# Side-chain swaps in a minibinder against a DUF4189 protein

The target is a DUF4189 domain-containing protein from Rhodospirillales, or possibly one domain of it.

Target sequence: MKWFLGPLLALQVAQSDGLTPAVTLSQEAWAGYQFYLLSMGSGTGTFAVSPDGRGWGFSYCATGNCGGDNRELALAKCKERAQFDCIVFALNDRVQVQYSVQ

Starting design, a 93-residue minibinder: NENEITIEIIIELPNATWTIRIRKKKGVPVTEDNEVEVEEKDENGEPVNVKDLLSELFGEDISEELLRKMERVGAFPFASILKSKGYKVKIKQ

Folding the sequences together gives this model.
């Protein structure tokens, strides 16, 4: 079972290098992320971006049990807007990738 | 609509109040597709120019196109920037 954790650990190690941004956010994506943070508050959510940093989407639940999966929905919404597969940018208020803003 | 609620975010500025209202269905997560309304009023309850306030917060002119995109998706100034400038931000549900 340790073998199935290797790919996830490898991705985390690669991003821990930290010398080059993994994504460059457009101003629109940055504004969307800031609104997501503001409106989510202390809740739970996911913010997703396209690899080129131009597309974005989010899903959050401010309180209680919301139906659905925030990660799955955020990625789907981002893909609809960007027409590319997206990546998780943040889980709740924790950014998961290196980034810069245009 | 008894199956809908409004999340209300109130940002108190020295001479104005920003109110952001996000309409959602109970039990459904909020996404960027949710309806968002932004209202800004001065101390007398009169509307103020949101573009001028955003320009002050960002420190430069915001293009009309970007401003309209931010308004359509409800992506206005964020709590961390406002708090760093000494403004109060409250969130009600």
């Amino acid at each position: 079972m340790k073998w199935f954790l290797g790919p996830l650990l490898a991705l985390q190690v690669a991003q821990s290098d930290g010398l080059t941004p993994a994504v460059t956010l457009s101003q629109e994506a940055w504004a969307g992320y800031q609104f997501y943070l503001l409106s989510m508050g202390s809740g739970t959510g996911t913010f997703a971006v396209s690899p080129d940093g131009r597309g974005w989407g989010f899903s959050y639940c401010a309180t209680g049990n919301c139906g659905g999966d925030n990660r799955e929905l955020a990625l789907a919404k981002c893909k609809e807007r960007a027409q590319f597969d997206c990546i998780v940018f943040a889980l709740n208020d924790r950014v998961q990738v290196q980034y810069s803003v245009q | 609509n008894e199956n809908e609620i409004t999340i209300e975010i109130i940002i108190e500025l020295p001479n104005a109040t920003w109110t952001i209202r996000i309409r959602k269905k109970k039990g459904v997560p909020v996404t960027e597709d949710n309806e968002v309304e932004v209202e800004e009023k001065d101390e007398n309850g009169e509307p103020v120019n949101v573009k001028d306030l955003l320009s002050e917060l960002f420190g430069e002119d915001i293009s009309e196109e970007l401003l309209r995109k931010m308004e359509r998706v409800g992506a206005f100034p964020f709590a961390s920037i406002l708090k760093s400038k000494g403004y109060k931000v409250k969130i009600k549900q």

Every structure and change in binding described here is a computational prediction, not an experimental observation.

## V30L and T31I

Both swaps fall in one binder loop. Val30 lies against the target's Tyr60, their backbones hydrogen-bonded, while Thr31 rests on the target's Ser59, Leu73 and Lys77.

The variant is predicted to underperform the starting design, and it has no reliable docked position. Larger side chains may crowd this loop, though the two effects cannot be separated. The starting sequence remains the working design.

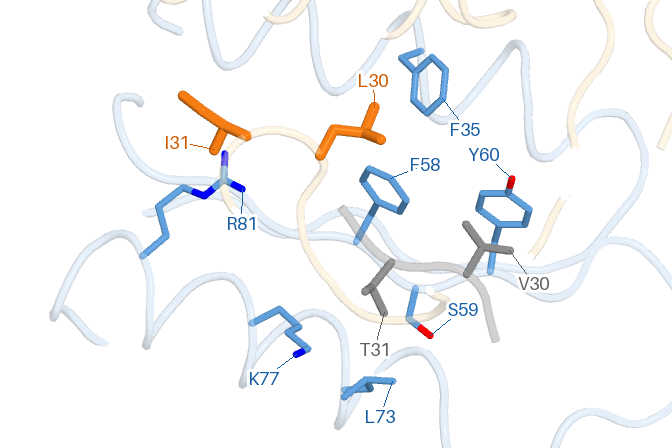
V30L and T31I on the earlier pose near the target's Ser59, Tyr60, Leu73 and Lys77, with old side chains gray, new ones orange and target residues blue. The close-ups each come from a single predicted structure, whose polar contacts are dashed; some don't hold up in repeat predictions, and the text doesn't count them.

## P77A

Pro77, in the binder's third helix, makes no consistent contact with the target.

With P77A, the modelled bond to the target is weaker than in the working design, and the binder's placement becomes uncertain. No lost contact explains this. Proline restricts the backbone, so it may set the local shape of the helix.

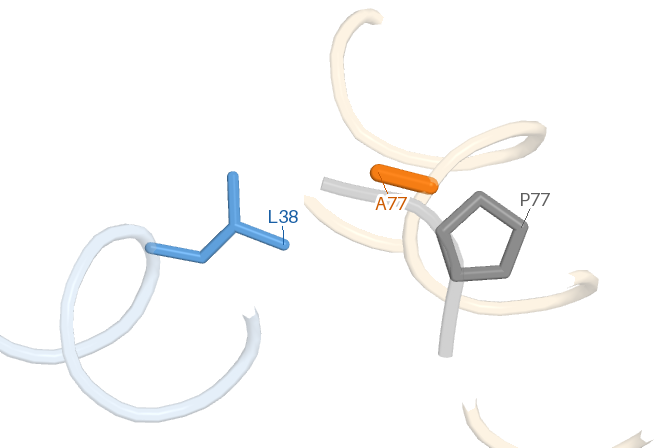
P77A, shown with the target's Leu38.

## D33Y and I91Q

Binder loop residue Asp33 forms a salt bridge with the target's Lys77, although it also sits near the like-charged Glu80. Ile91, on the binder's fourth strand, only grazes the target's Leu38 and Gly41.

This variant should bind less tightly than the working design, and no dependable pose emerges. Tyrosine gives up the salt bridge and glutamine makes a hydrophobic position polar; either could be responsible.

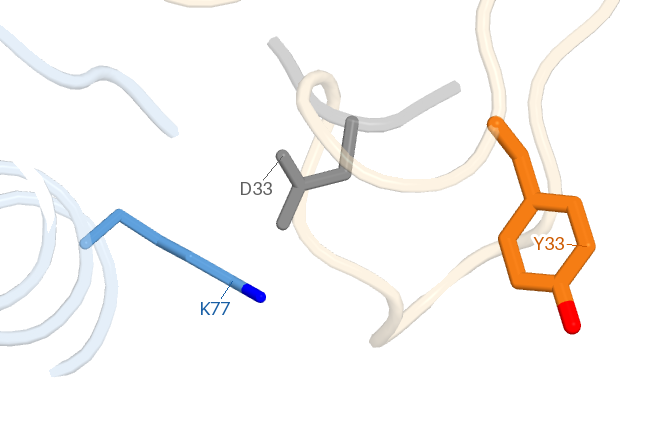
D33Y on the earlier pose, beside the target's Lys77.

## V28P and A75Y

The binder's Val28 brushes the target's Cys66 from a loop, and Ala75, in the third helix, sits against the target's Phe35.

The swaps yield a binder predicted to grip less firmly than the working design, with no settled docking. Tyrosine may be too large for alanine's space, or proline may distort the loop.

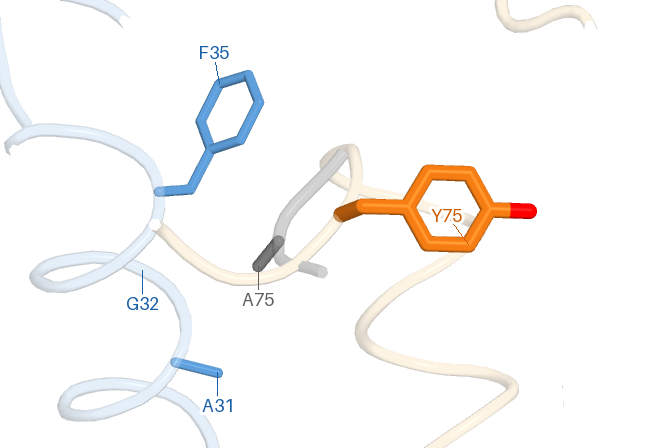
A75Y on the earlier pose, with the target's Ala31, Gly32 and Phe35.

## F76Q

Phe76, also in the binder's third helix, has only glancing contact with the target's Phe35.

The binder bearing F76Q is predicted to fall behind the working design, and cannot be placed with confidence. A polar amide is probably a poor substitute next to an aromatic ring, even where the original contact is light.

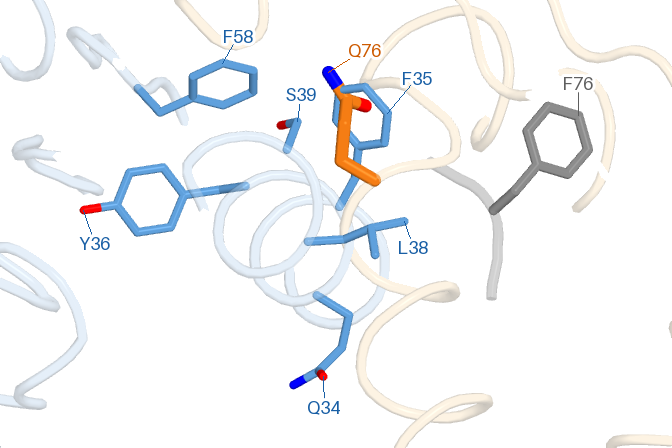
F76Q on the earlier pose, near the target's Gln34, Phe35 and Phe58.

## I7L and K69F

Ile7, on the binder's first strand, just reaches the target's Tyr60. Lys69, in the second helix, lies against the target's Glu28.

Here the computed bond is stronger than in the working design, and both swaps carry forward. Leu7 meets the target's Ala62, but Phe69 finds no steady partner, and the binder's Leu66 loses its contact with Glu28. These contacts do not readily explain the gain or assign it to either swap.

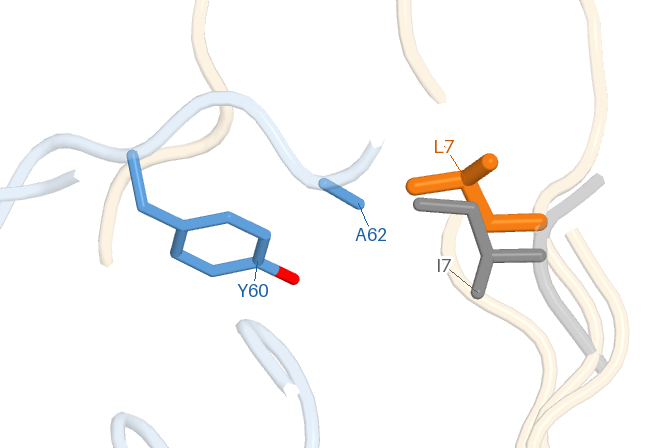
I7L, with the target's Tyr60 and Ala62.

## E32W

The binder's Glu32 lies along a target strand at Trp56, Gly57 and Phe58, hydrogen-bonds to the Phe58 backbone and also touches the target's Lys77.

The E32W variant should bind far less tightly than the working design, and it has no trustworthy pose. The indole ring is probably too bulky here, and it cannot accept hydrogen bonds as a carboxylate does.

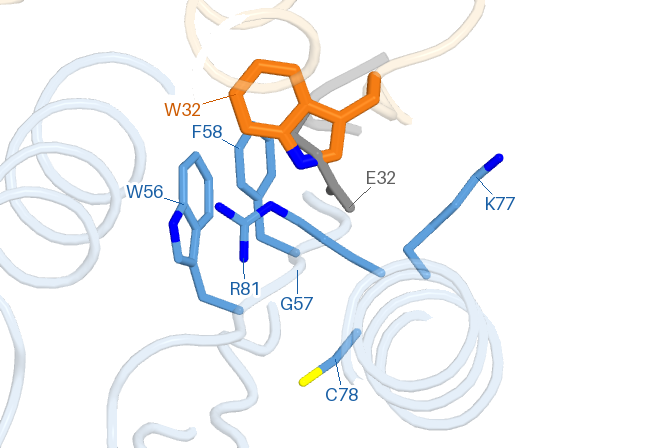
E32W among the target's Trp56, Gly57, Phe58, Lys77 and Arg81.

## E32D and F76M

The binder's Glu32 holds the same place along the target's Trp56 to Phe58, while Phe76 skims the target's Gln34 and Phe35.

This pair yields a binder predicted to grip far more firmly, and it becomes the working design. Asp32 keeps the strand contacts and the hydrogen bond, lets go of Lys77, and gains a backbone-to-backbone hydrogen bond with Phe58 and a salt bridge with the target's Arg81. Met76 settles against Phe35.

The pose shifts as well. The binder's Arg72 now pairs with the target's Glu28, which Val73 also touches. Binder Ile9 moves from the target's Ser39 to Phe35, and binder Ile22 leaves Phe35. Plausibly the shorter acid draws the loop closer while flexible methionine fits the aromatic surface, but neither swap can be credited alone.

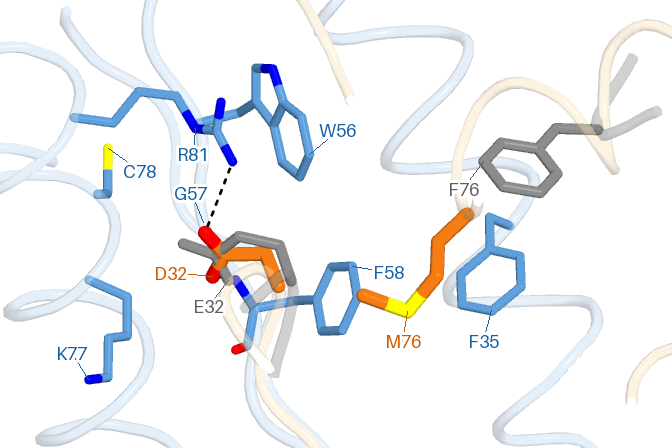
E32D and F76M, with the target's Phe35, Trp56, Gly57, Phe58 and Arg81.

## V30L

The binder's Val30 still rests on the target's Tyr60 and shares a backbone hydrogen bond with it. This time it is swapped alone.

The binder bearing V30L is predicted to underperform the working design by a wide margin, with no clear docked position. Leucine is just as hydrophobic, so shape is the likely issue: valine is compact and β-branched, which suits the extended backbone needed to pair with a strand.

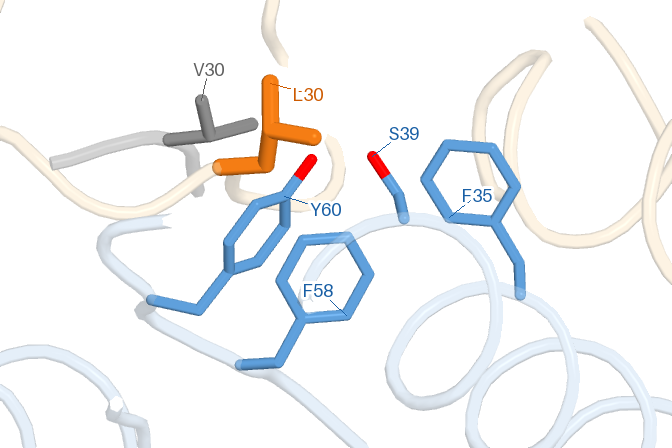
V30L on the earlier pose, near the target's Phe58 and Tyr60.

## V30A and M76I

These swaps shorten the binder's Val30, which lies on the target's Tyr60, and put a branched side chain in place of Met76, which lies on the target's Phe35.

The modelled bond is much weaker than in the working design, and the docking is unresolved. Alanine would cover less of Tyr60, and isoleucine lacks methionine's reach and flexibility. Either or both may matter.

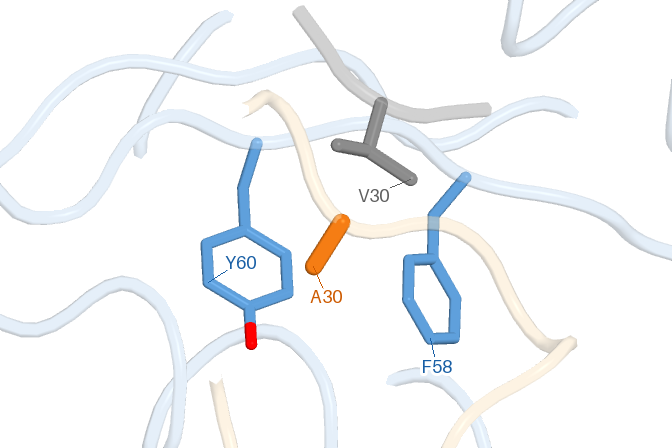
V30A, with the target's Phe58 and Tyr60.

## L7I

The binder's Leu7 now makes only marginal contact with the target's Ser39 and Tyr60. This swap restores the starting residue.

The L7I variant should bind more tightly than the working design, and takes its place. Ile7 merely grazes Ser39, so the gain may come from isoleucine's preference for strands. It also hints that K69F drove the earlier improvement, although the pose has shifted since then.

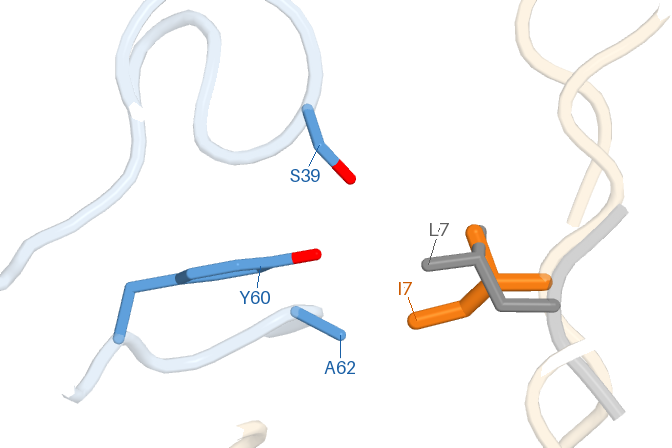
L7I, with the target's Ser39, Tyr60 and Ala62.

## W18M

Trp18, on the binder's second strand, has no lasting contact with the target.

W18M yields a binder expected to grip more firmly than the working design, and the swap is kept. Met18 has no steady target contact either, so the interface offers no explanation. An effect on the binder's own packing is possible.

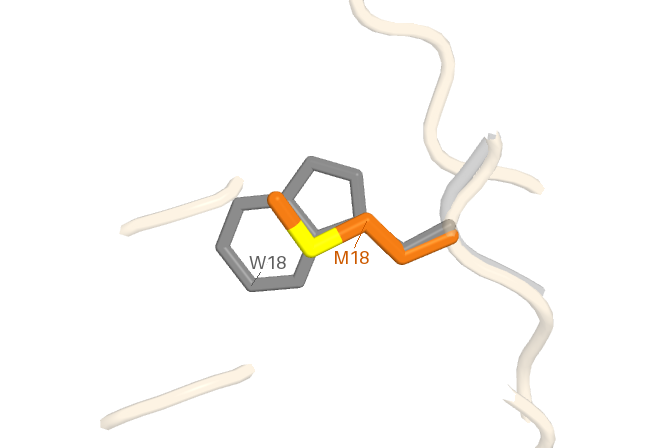
W18M, with the old binder laid onto the new pose and no target residue close enough to draw.

## I9L and V89F

Ile9, on the binder's first strand, leans on the target's Phe35. Val89, on the fourth, lightly touches the target's Leu38.

The binder bearing both is predicted to fare far worse than the working design. Yet Leu9 still meets Phe35, Phe89 presses against Leu38, and the binder's Pro29 gains contact with the target's Cys61 and Leu73. Added contact is evidently no guarantee of improvement. Both swaps remove β-branched residues from strands, which may unsettle the binder's sheet.

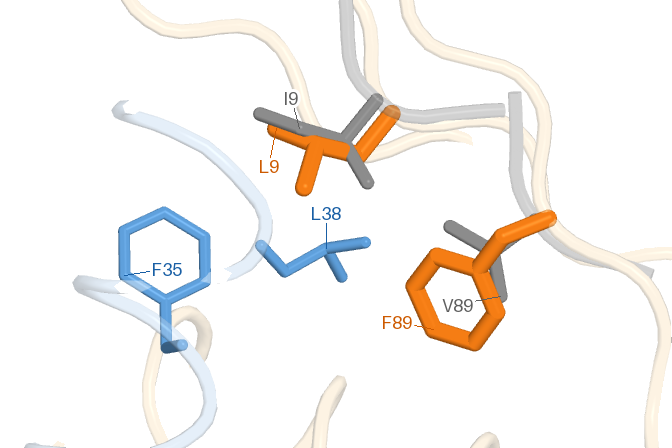
I9L and V89F, with the target's Phe35 and Leu38.

## I9L and L66I

The swap at the binder's Ile9, against the target's Phe35, now comes with one at Leu66, a second-helix residue with no regular target contact.

The computed bond is far weaker than in the working design. Leu9 keeps its contact with Phe35 and Ile66 makes none, so the contacts do not account for the loss. I9L is the common suspect in two poor variants, but it has not been tried alone.

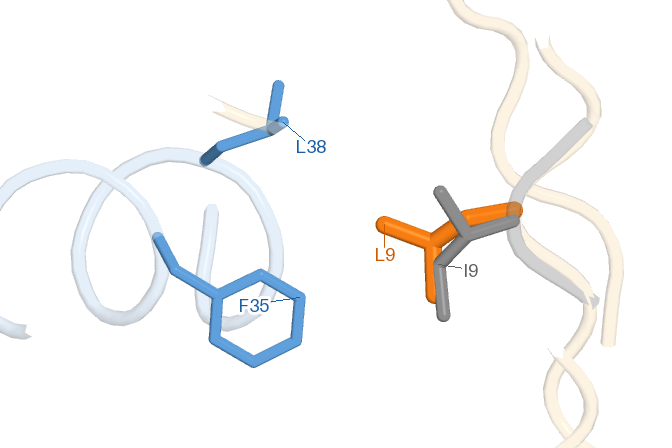
I9L, with the target's Phe35 and Leu38.

## M76E

In the working design, the binder's Met76 nestles against both Phe35 and Phe58 of the target.

The M76E variant should bind far less tightly, and no convincing pose is found. Burying a carboxylate against aromatic rings would cost it its water with little in return. Together with F76Q, this suggests that the position needs a nonpolar side chain.

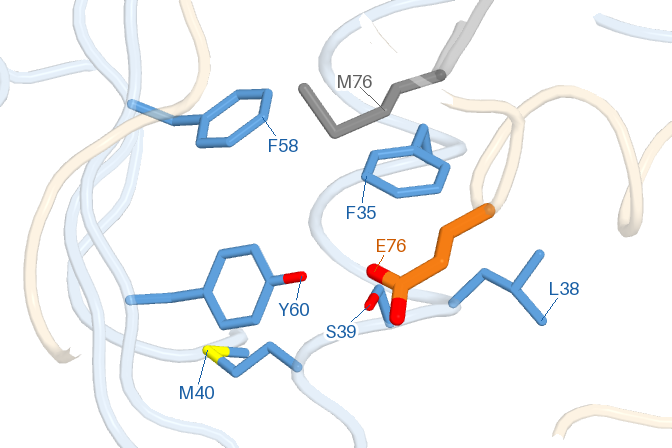
M76E on the earlier pose, near the target's Phe35, Leu38, Phe58 and Tyr60.

## V30G and R72K

The binder's Val30 provides side-chain contact and backbone pairing with the target's Tyr60. Arg72, in the second helix, forms a salt bridge with the target's Glu28.

The swaps yield a binder predicted to grip far less firmly than the working design, with its position left in doubt. Glycine removes the side chain and loosens the backbone, while lysine keeps the charge but changes its reach. The other results at position 30 point toward glycine, without clearing lysine.

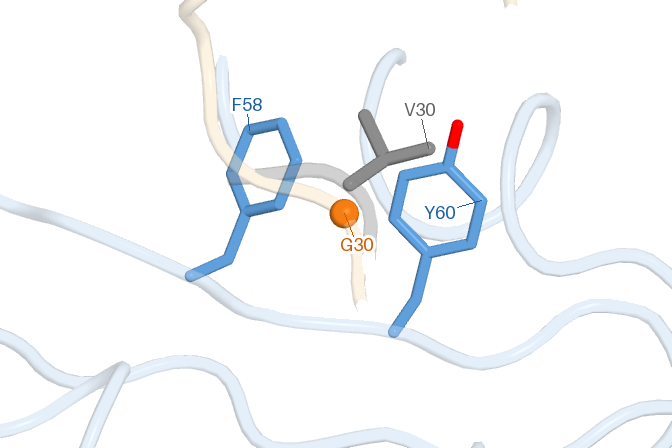
V30G, with the target's Phe58 and Tyr60.

## P29L and D32L

The binder's Pro29 rests against the target's Cys66. Asp32 hydrogen-bonds to the target's Phe58 backbone and pairs with Arg81.

The binder bearing these leucines is predicted to fall far short of the working design, and it lacks a credible docked position. The loop loses both proline's rigidity and aspartate's charge, and either loss could be enough.

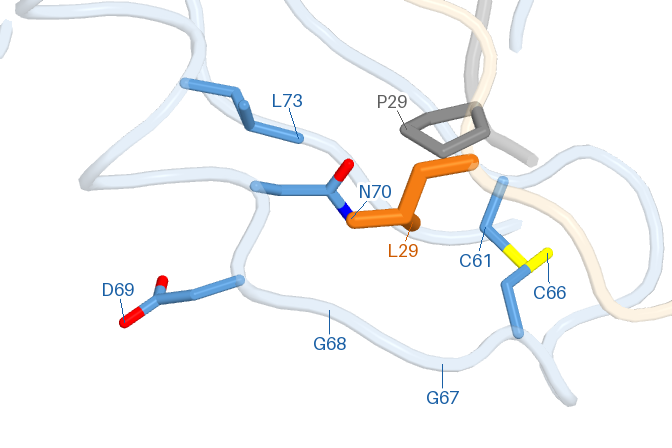
P29L, near the target's Cys61, Cys66, Gly67 and Leu73.

## D32M

Here the binder's Asp32 changes alone, from its place along the target's Trp56 to Phe58 and its salt bridge with Arg81.

With D32M, the modelled bond is weaker than in the working design. Met32 still lies along the strand and reaches the target's Lys77 and Arg81, but the hydrogen bonds to Phe58 and the salt bridge are gone. A flexible nonpolar chain apparently fits here, yet cannot replace those polar interactions.

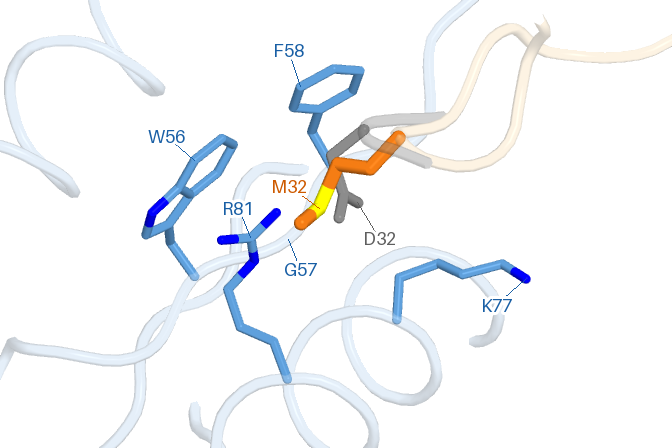
D32M, with the target's Trp56, Gly57, Phe58, Lys77 and Arg81.

## The final design

The best design carries W18M, E32D, K69F and F76M. It is predicted to bind far better than the starting design, and its interface is modelled with confidence.

Final sequence: NENEITIEIIIELPNATMTIRIRKKKGVPVTDDNEVEVEEKDENGEPVNVKDLLSELFGEDISEELLRFMERVGAMPFASILKSKGYKVKIKQ

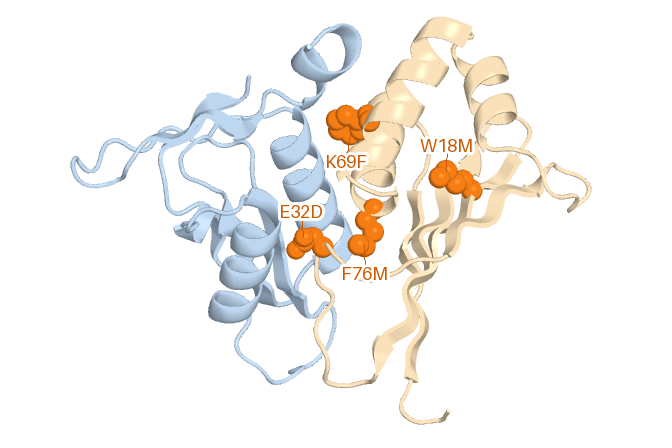
The whole final complex, with the target pale blue, the binder pale orange and the side chains that differ from the start as orange spheres.

## What this target wants from a binder

The predictions favor a binder loop that pairs, backbone to backbone, with the target strand running from Trp56 to Tyr60. Binder position 30 does best with valine against Tyr60, as every variant with a larger or smaller residue there lost ground. Position 32 favors an acid, aspartate in the best design, that hydrogen-bonds to Phe58 and pairs with Arg81. On either side, binder Pro29 meets the target's Cys66, and Thr31 and Asp33 engage its Lys77, though none of these was changed alone.

The other main surface is the target helix spanning Gln27 to Leu38. Here the predictions favor a nonpolar residue at binder position 76, with methionine reaching both Phe35 and Phe58. They also favor keeping the binder's Pro77, which in the final model lies on the target's Ala31, Gly32 and Trp56. In that model, binder Ile9 helps cover Phe35, Phe69 rests on the target's Gln27, Glu28 and Ala31, and Arg72 supplies a positive partner for Glu28.

The predictions argue against resizing binder Val30, putting nonpolar or bulky residues at 32, and putting polar or charged ones at 76. More tentatively, they discourage replacing β-branched residues in the binder's strands, even when the replacement touches more of the target.